The target was a Toprim domain-containing protein from Bacilli.

Target sequence: MKVIVVEGKSDKLRIAPLIAEPVTILCTNGTVSATRLEELLQPYEGQDMIILVDADSSGDKLRKLVKREFPEANHFYIDRRYKEVATTPLRILKDVLITANIQVNKLLIEG

Starting nanobody, numbered sequentially along the chain: QVQLVESGGGLVQPGGSLRLSCAASGSISRLVVSGWYRQAPGKQRELVAHIDNYGLKDYADSVKGRFTISRDNAKNTVYLQMNSLKPEDTAVYYCNEERLKDDDNNPGAEILVISWGQGTQVTVSS

The predicted pose of the binder on its target:
């Protein structure tokens, strides 16, 4: 089962309808401590871990911690002009999820 | 566990209407999206309609303007209103739901779970 890590509830609620396979979705909720991050992610070590966080300074900080503590995690990015996953057009998010090898719903919004 | 029960299928003449219902019961967790799929004999199951947790609806091109998906959150029930039915709409119709459930082993995580109903037959024939 794949694990998708996002920053907040709004990000989770934006991507979940696009996904067409069982996944675990984990929200960091602004967590930036290595100890808290380990508590959240350690149970999923060894699974396909996909990091999809906001294209802003908080997301960049989170990615640095993840790269240090969980170097096997796979990082995927949104264009910085969108800033947040929650405000990224659904078509763009579908393309990112497809690139991350996640099955997506075929009929949900093209644009 | 969430259980889905479809009802409302049957035999109808071309141009007729049917209303399908999908009632969810059991350990109800947060709904993400509800959908209707159909499978005709010898064909692959295809998505007919989706409605997400914000009420955003999407439809297959073949049913746009004829079918309407809706949801009653108080009853945990999703509907498919099918108007102007054609023989090519003949199929077994399945509802599905995607829900988020808490991971018992990690309280900060949620699992996206997909549930399917058993199906209801719709036959459009003169």
């Amino acid at each position: 089962m794949k694990v998708i890590v996002v920053e907040g509830k709004s990000d989770k609620l934006r991507i979940a309808p696009l996904i067409a396979e069982p996944v675990t979705i984990l929200c960091t909720n602004g967590t930036v401590s290595a100890t808290r991050l380990e508590e959240l992610l350690q149970p999923y070590e060894g699974q396909d871990m996909i990091i999809l966080v906001d294209a802003d300074s908080s997301g960049d900080k989170l990615r640095k911690l993840v790269k240090r503590e969980f170097p096997e995690a796979n990082h995927f990015y949104i264009d910085r002009r969108y800033k947040e996953v929650a405000t990224t057009p659904l078509r763009i998010l579908k393309d990112v999820l497809i690139t991350a090898n996640i099955q997506v719903n075929k009929l949900l919004i093209e644009g | 566990q969430v259980q889905l029960v479809e009802s409302g299928g049957g035999l109808v003449q071309p141009g007729g209407s049917l209303r399908l219902s999908c009632a969810a019961s059991g350990s109800i967790s947060r709904l993400v999206v509800s959908g209707w799929y159909r499978q005709a004999p010898g064909k692959q199951r295809e998505l007919v309609a989706h409605i997400d947790n914000y009420g955003l609806k999407d439809y297959a091109d073949s049913v746009k303007g004829r079918f309407t998906i809706s949801r009653d959150n108080a009853k945990n029930t999703v509907y498919l209103q099918m108007n102007s039915l054609k023989p090519e709409d003949t199929a077994v119709y399945y509802c599905n739901e995607e829900r988020l459930k808490d991971d018992d082993n990690n309280p900060g995580a949620e699992i996206l779970v997909i549930s399917w109903g058993q199906g209801t037959q719709v036959t459009v024939s003169s």

All structures and binding effects described here were computed, and none were measured.

The first mutant changed the binder's Leu100 to Ile, which was predicted to harm binding. Leu100, in CDR3, had rested against the target's Lys12, whereas the mutant could not be placed reliably on the target. Isoleucine branches closer to the backbone than leucine does, so shape probably mattered more than hydrophobicity. The starting design remained the baseline.

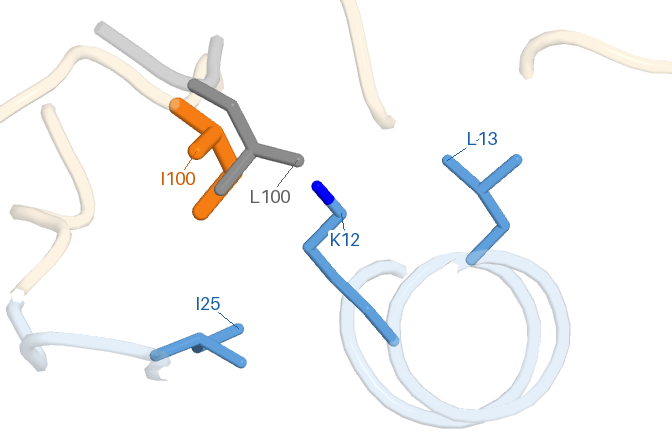
Leu100 to Ile, overlaid on the earlier pose near the target's Lys12, Leu13 and Ile25, with the old side chain gray, the new one orange and target residues blue. Each close-up shows one of several predicted models, with close polar atoms joined by dashes; only those that persist from model to model count as bonds in the text.

With Glu110 to Val in CDR3, the predicted interaction was severely undermined. The binder's glutamate had lain against the target's Lys12 and formed a salt bridge with it, while its backbone hydrogen-bonded to that of the target's Ile25. The mutant had no dependable pose. Valine is short and nonpolar, and presumably offered the lysine's amino group no partner.

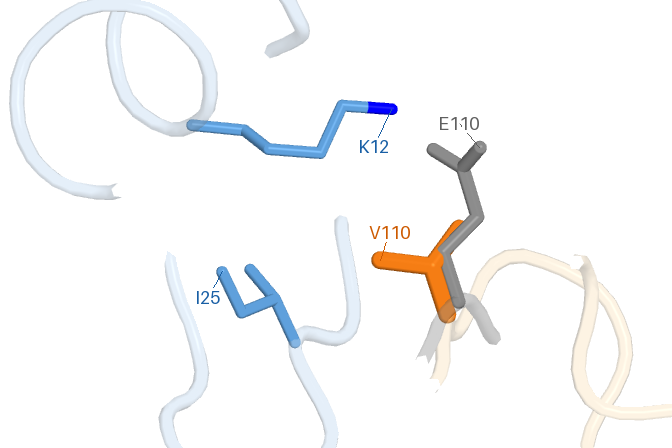
Glu110 to Val, overlaid on the earlier pose beside the target's Lys12 and Ile25.

When Tyr54 to Phe and Asp58 to Tyr were introduced into the baseline's CDR2, predicted binding weakened. Tyr54 had only grazed the target's Leu13, but Asp58 had sat against the target's Leu107 and Leu108 and hydrogen-bonded to the Leu108 backbone. No reliable arrangement emerged. A large ring may have fitted poorly at position 58, though this pair could not separate the two effects.

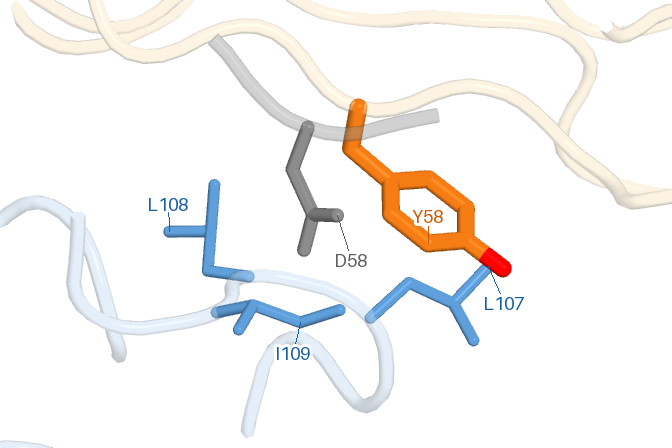
Asp58 to Tyr, with the target's Leu107, Leu108 and Ile109.

My read on Leu112 to Met was a large loss in predicted affinity. This CDR3 leucine had nestled against the target's Ile19 and Val23, with a hydrogen bond between its backbone and that of Val23. With methionine, the placement of the binder became uncertain. Both side chains are hydrophobic, which suggested that the site favored leucine's compact fork over a longer, more flexible chain.

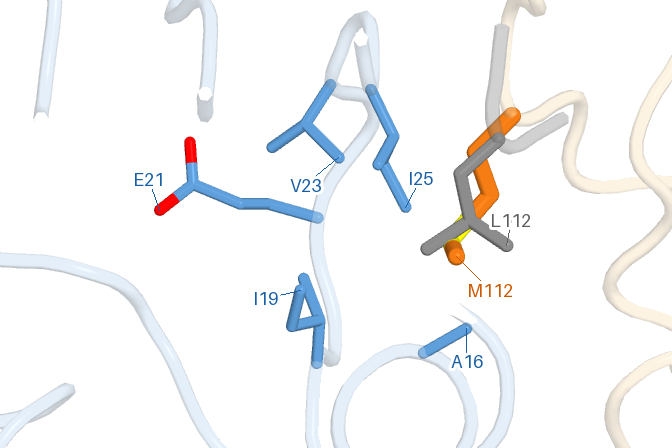
Leu112 to Met among the target's Ala16, Ile19, Val23 and Ile25.

Combining Val32 to Phe with Leu112 to Trp was computed to be detrimental to binding. Val32, in CDR1, had touched Ala16 and Pro17 in a target helix, and Leu112 had covered the target's Ile19 and Val23. The mutant yielded no trustworthy complex. Both mutations added bulk where the chains already met, so crowding was plausible at either site.

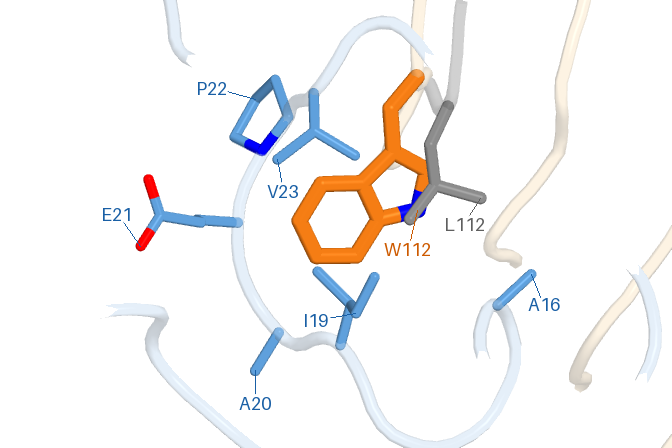
Leu112 to Trp, overlaid on the earlier pose near the target's Ala16, Ile19 and Val23.

Owing to Val32 to Gly and Asn53 to Glu, the modelled interaction suffered. Val32 had leaned on the target's Ala16 and Pro17, and Asn53, in CDR2, had skimmed the target's Leu13 and Pro17. Again the pose was unresolved. Glycine removed a hydrophobic side chain and glutamate brought charge toward a nonpolar surface, and either could have been costly.

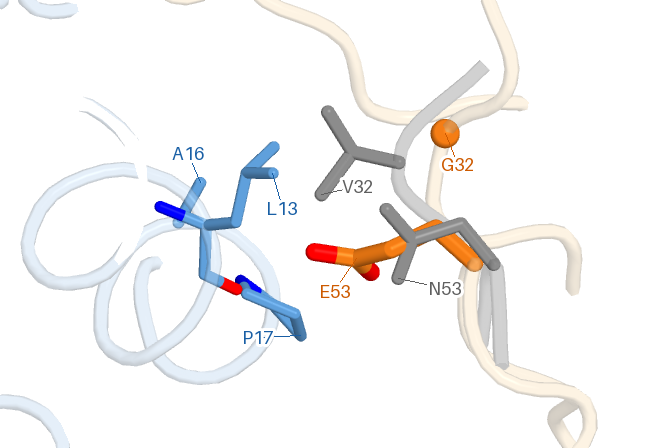
Val32 to Gly and Asn53 to Glu, overlaid on the earlier pose by the target's Leu13, Ala16 and Pro17.

Once Asp103 to Leu was placed in the baseline, binding was predicted to weaken. This CDR3 aspartate had hydrogen-bonded to the target's Tyr44, and the mutant lacked a convincing pose. A leucine side chain cannot accept a hydrogen bond from a tyrosine hydroxyl, so the position probably needed a polar group.

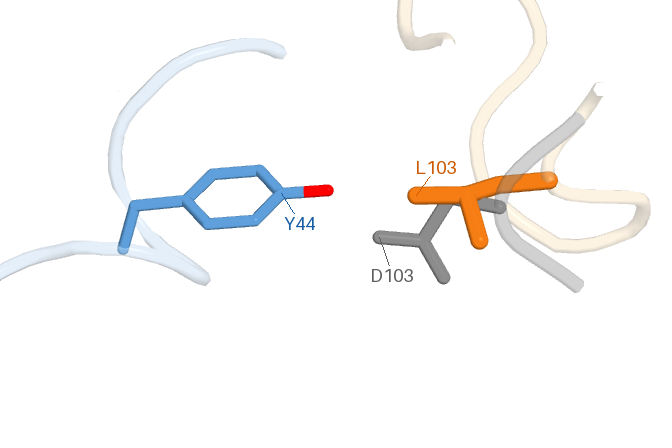
Asp103 to Leu beside the target's Tyr44.

I read Val33 to Ala with Asn53 to Leu as a large gain in predicted affinity. In CDR1, Val33 had scarcely reached the target's Pro17, yet the smaller alanine packed against it. In CDR2, Leu53 settled onto the target's Leu13, which asparagine had only brushed. In the framework, the binder's Leu47 gained contact with the target's Asn105, and its Lys64 formed a salt bridge with the target's own Glu110. A closer, more hydrophobic fit against the helix was a reasonable explanation, although neither mutation could be credited alone. This mutant became the baseline.

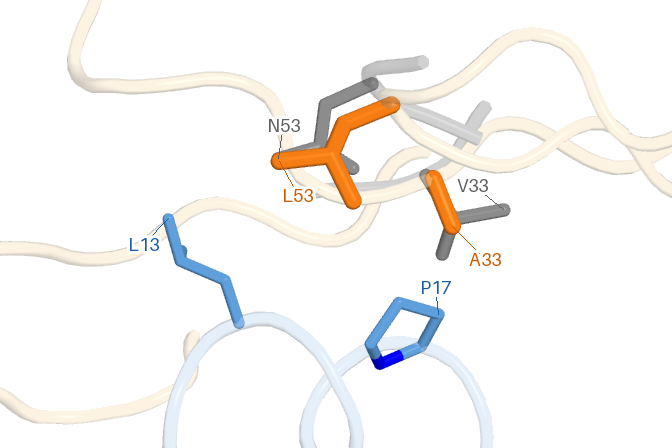
Asn53 to Leu and Val33 to Ala, with the target's Leu13 and Pro17.

For predicted binding, Leu112 to Ser was very harmful. Leucine had supplied both nonpolar contact with the target's Ile19 and Val23 and a backbone hydrogen bond to Val23, and the serine mutant could not be positioned with confidence. Serine has the same backbone groups, so the result suggested that the side chain was needed to hold this stretch of CDR3 in place.

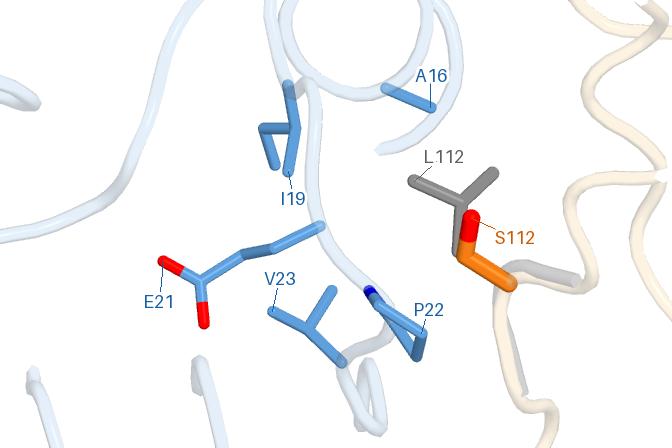
Leu112 to Ser, overlaid on the earlier pose near the target's Ala16, Ile19 and Val23.

Thanks to Tyr54 to Phe, the computed interaction was reinforced. Phenylalanine packed against the target's Leu13, where tyrosine had made only glancing contact. The binder's Leu53 also reached the target's Pro17, while the salt bridge from the binder's Lys64 disappeared. Removing the hydroxyl probably let the ring sit more comfortably on a nonpolar surface. This mutation had earlier been part of an unfavorable pair, which now cast suspicion on Asp58 to Tyr, although the background had also changed. Phe54 was carried into the baseline.

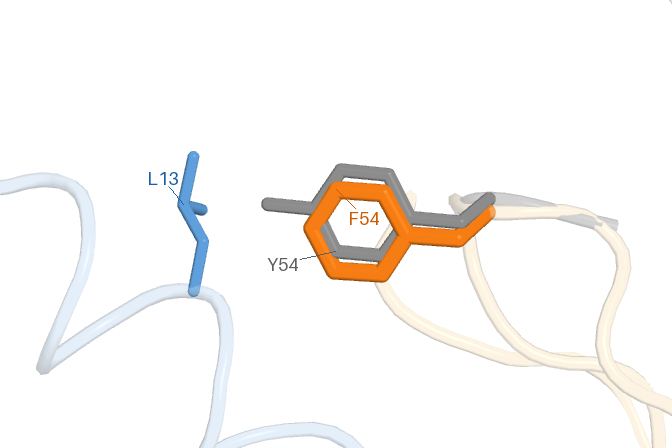
Tyr54 to Phe beside the target's Leu13.

When Leu53 to Met and Tyr59 to Phe entered the baseline together, predicted binding fell sharply. Leu53 had spanned the target's Leu13 and Pro17, while Tyr59, also in CDR2, had been at the fringe of the target's Leu107. No credible pose remained. Methionine may have matched the helix less well than leucine, but the loss of the tyrosine hydroxyl could also have contributed.

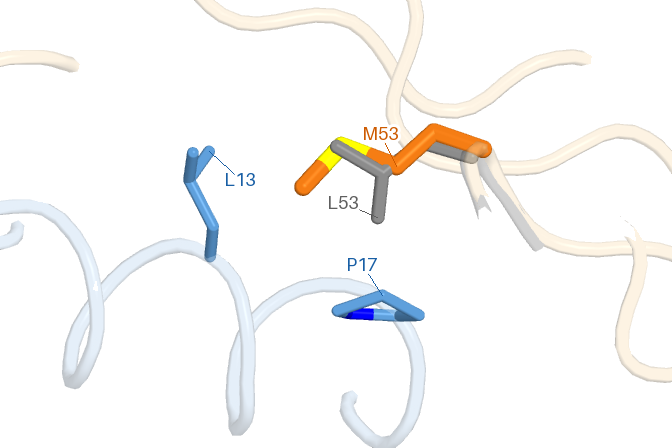
Leu53 to Met, overlaid on the earlier pose by the target's Leu13 and Pro17.

My reading of Glu98 to Ser with Lys101 to Glu, both in CDR3, was a large rise in predicted affinity. Glu98 had hovered near the target's Ala16, Pro17, Ile19 and Ala20, whereas serine made no lasting contact. Position 101 had no stable contact before or after. The binder's Leu47 even lost touch with the target's Asn105, and its His50 lost a hydrogen bond to the backbone of the target's Pro17. The contacts therefore did not explain the gain. Removing a charge from beside a nonpolar patch may have helped, but that was not tested alone. Both mutations joined the baseline.

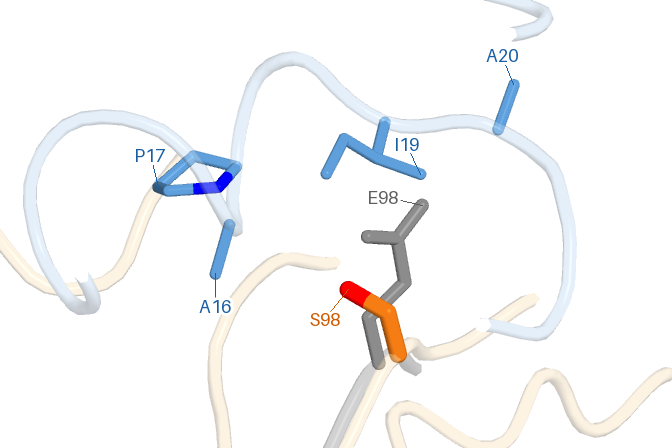
Glu98 to Ser, with the target's Ala16, Pro17, Ile19 and Ala20.

His50 to Asp, in CDR2, was expected to be harmful to binding. Like histidine, aspartate hydrogen-bonded to the target's Asn105, but the binder's Asp58 lost its contact with the target's Leu108. Keeping the hydrogen bond was apparently not enough. The ring may have supported the local packing, or a second negative charge may have disturbed Asp58.

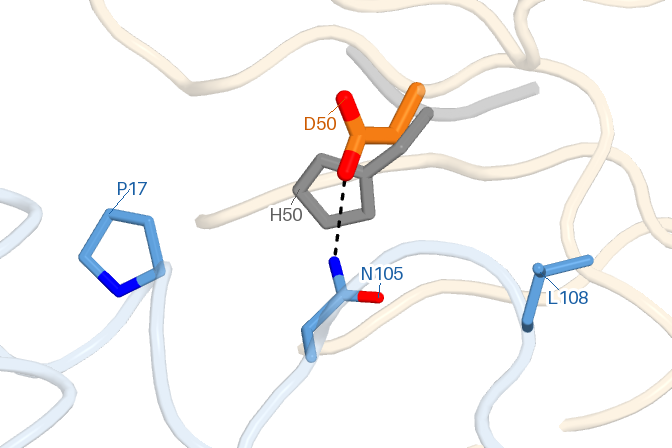
His50 to Asp near the target's Pro17, Asn105 and Leu108.

With Leu100 to Phe and Glu110 to Gln, the predicted interaction was essentially undisturbed. Phe100 kept leucine's contact with the target's Lys12 and extended to the target's Ala16 and Ile25. The binder's Gln110 replaced the salt bridge to Lys12 with a hydrogen bond and retained the backbone bond to Ile25. A long polar residue might have sufficed at position 110, or the ring's extra packing might have offset the lost charge. The baseline was kept.

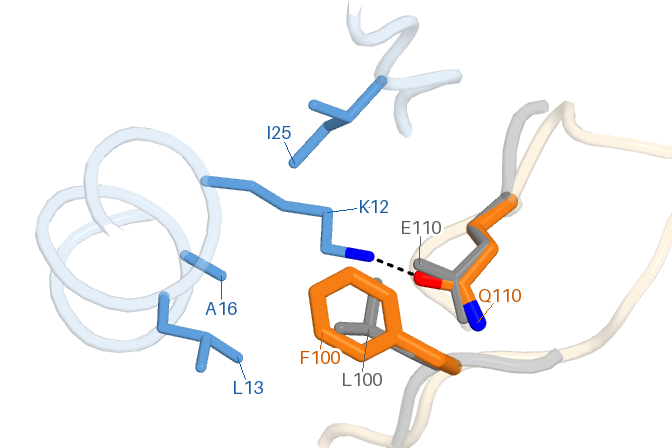
Glu110 to Gln and Leu100 to Phe, with the target's Lys12, Leu13, Ala16 and Ile25.

Introducing Leu56 to Thr and Leu100 to Val into the baseline weakened modelled binding. Leu56, in CDR2, had lightly touched the target's Leu90, and Leu100 had lain on the target's Lys12. Neither replacement held a consistent contact. Valine, like isoleucine, branches next to the backbone, so the result fitted a dislike of that shape at position 100, though Thr56 may have shared the cost.

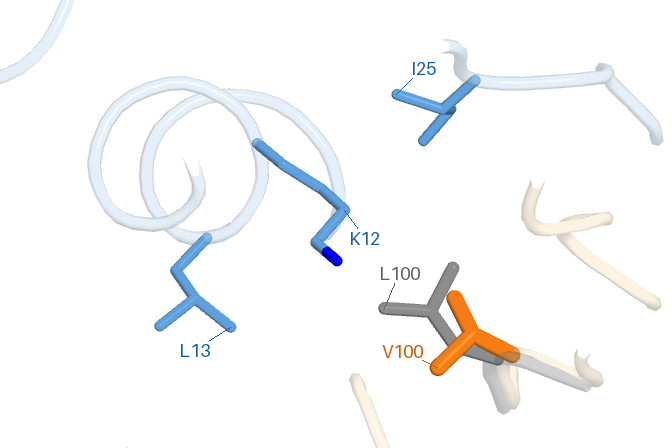
Leu100 to Val near the target's Lys12, Leu13 and Ile25.

I took Phe54 to Arg with Ile114 to Pro as a large drop in predicted affinity. Arginine did not maintain phenylalanine's contact with the target's Leu13. In CDR3, Ile114 had rested on the target's Glu21 and Pro22, and proline kept only Pro22. The binder's Leu112 gained contact with the target's Ala16, but its His50 lost the bond to Asn105 and its Leu53 left Pro17. Charge probably suited the Leu13 surface poorly, and proline may also have constrained the CDR3 backbone.

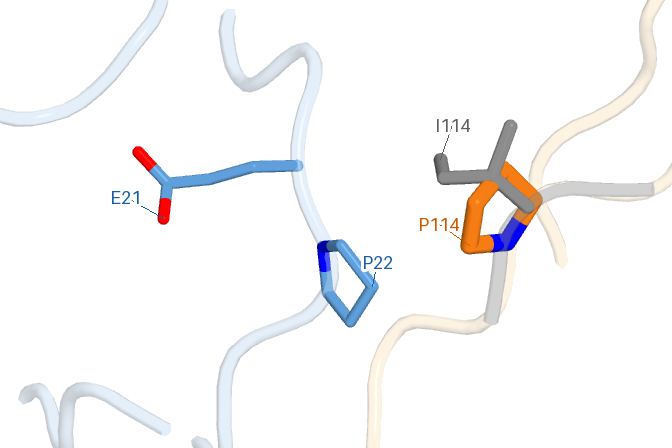
Ile114 to Pro beside the target's Glu21 and Pro22.

Leu112 to Gln together with Ile114 to Ala was predicted to be very damaging to binding. The original residues had covered the target's Ile19, Val23, Glu21 and Pro22, and neither replacement stayed in contact with the target. The backbone hydrogen bond to Val23 went too. One polar and one small side chain probably left too little hydrophobic surface to anchor this segment.

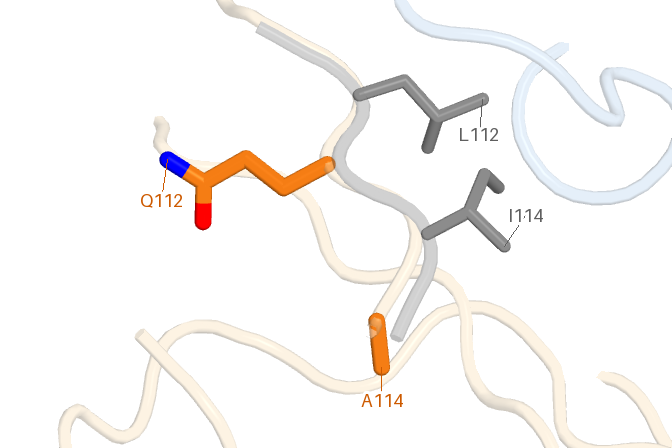
Leu112 to Gln and Ile114 to Ala, with the old binder overlaid on the new pose and no target residue close enough to draw.

Because of Val32 to Tyr and Asp58 to Phe, the computed interaction was badly undermined. Val32 had fitted against the target's Ala16 and Pro17, and Asp58 against the target's Leu107 and Leu108. The mutant had no well-defined placement. Aromatic rings at each position had appeared in unfavorable pairs before, which suggested limited room, but neither had been tried alone.

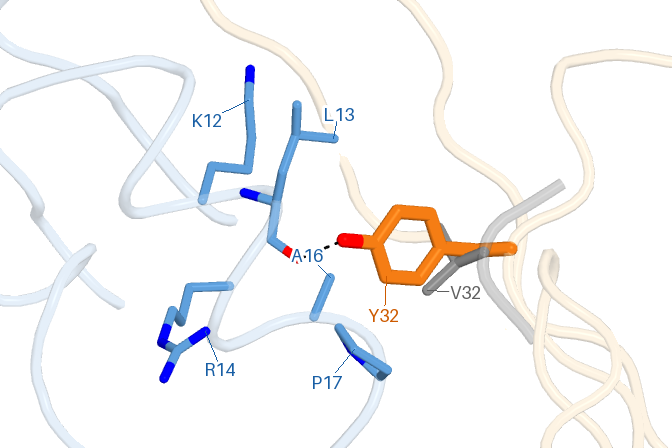
Val32 to Tyr near the target's Lys12, Leu13, Ala16 and Pro17.

When Lys57 to Thr and Asp58 to Gly were put into the baseline's CDR2, predicted binding was left much as it was. Lys57 had made no regular contact, and threonine just reached the target's Ile109. Glycine gave up aspartate's packing against the target's Leu107 and Leu108, keeping only a faint touch on Leu107. The aspartate side chain thus seemed dispensable, at least alongside Thr57. Neither mutation was retained.

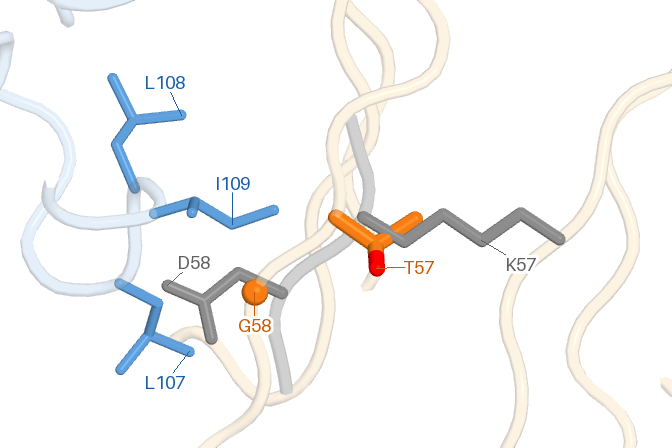
Asp58 to Gly and Lys57 to Thr, with the target's Leu107, Leu108 and Ile109.

The best design overall carried Val33 to Ala, Asn53 to Leu, Tyr54 to Phe, Glu98 to Ser and Lys101 to Glu. It was predicted to bind far better than the starting nanobody, with a confidently modelled interface.

Final sequence: QVQLVESGGGLVQPGGSLRLSCAASGSISRLVASGWYRQAPGKQRELVAHIDLFGLKDYADSVKGRFTISRDNAKNTVYLQMNSLKPEDTAVYYCNESRLEDDDNNPGAEILVISWGQGTQVTVSS

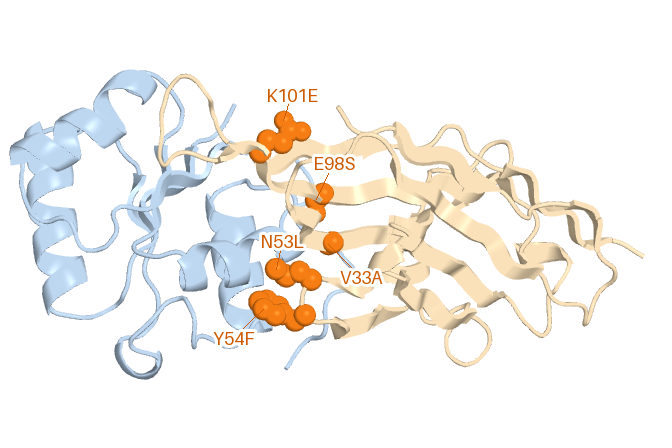
The final complex, with the target pale blue, the binder pale orange and side chains that differ from the start shown as orange spheres.

Taken together, the predictions favored well-fitted nonpolar side chains against the target's Leu13, Ala16 and Pro17, supplied by the binder's Val32, Leu53 and Phe54, with alanine at position 33. Mutants that brought charge to positions 53 or 54, or a ring or glycine to position 32, all fared worse, though always with a second mutation. The clearest preference was for the binder's Leu112 against the target's Ile19 and Val23, where even methionine was heavily penalized. Beside it, Ile114 covered the target's Glu21 and Pro22.

At the target's Lys12, the predictions favored a long polar residue at binder position 110, with its backbone bonded to the target's Ile25, and a hydrophobic residue at position 100 that did not branch next to the backbone. Glutamate with leucine and glutamine with phenylalanine served about equally. They also favored Asp103 as a hydrogen-bond partner for the target's Tyr44, His50 over aspartate at the target's Asn105, and a small residue over an aromatic one at position 58, facing the target's Leu107 and Leu108. Ser98 and Glu101 were worth keeping as a pair, although neither held a contact with the target.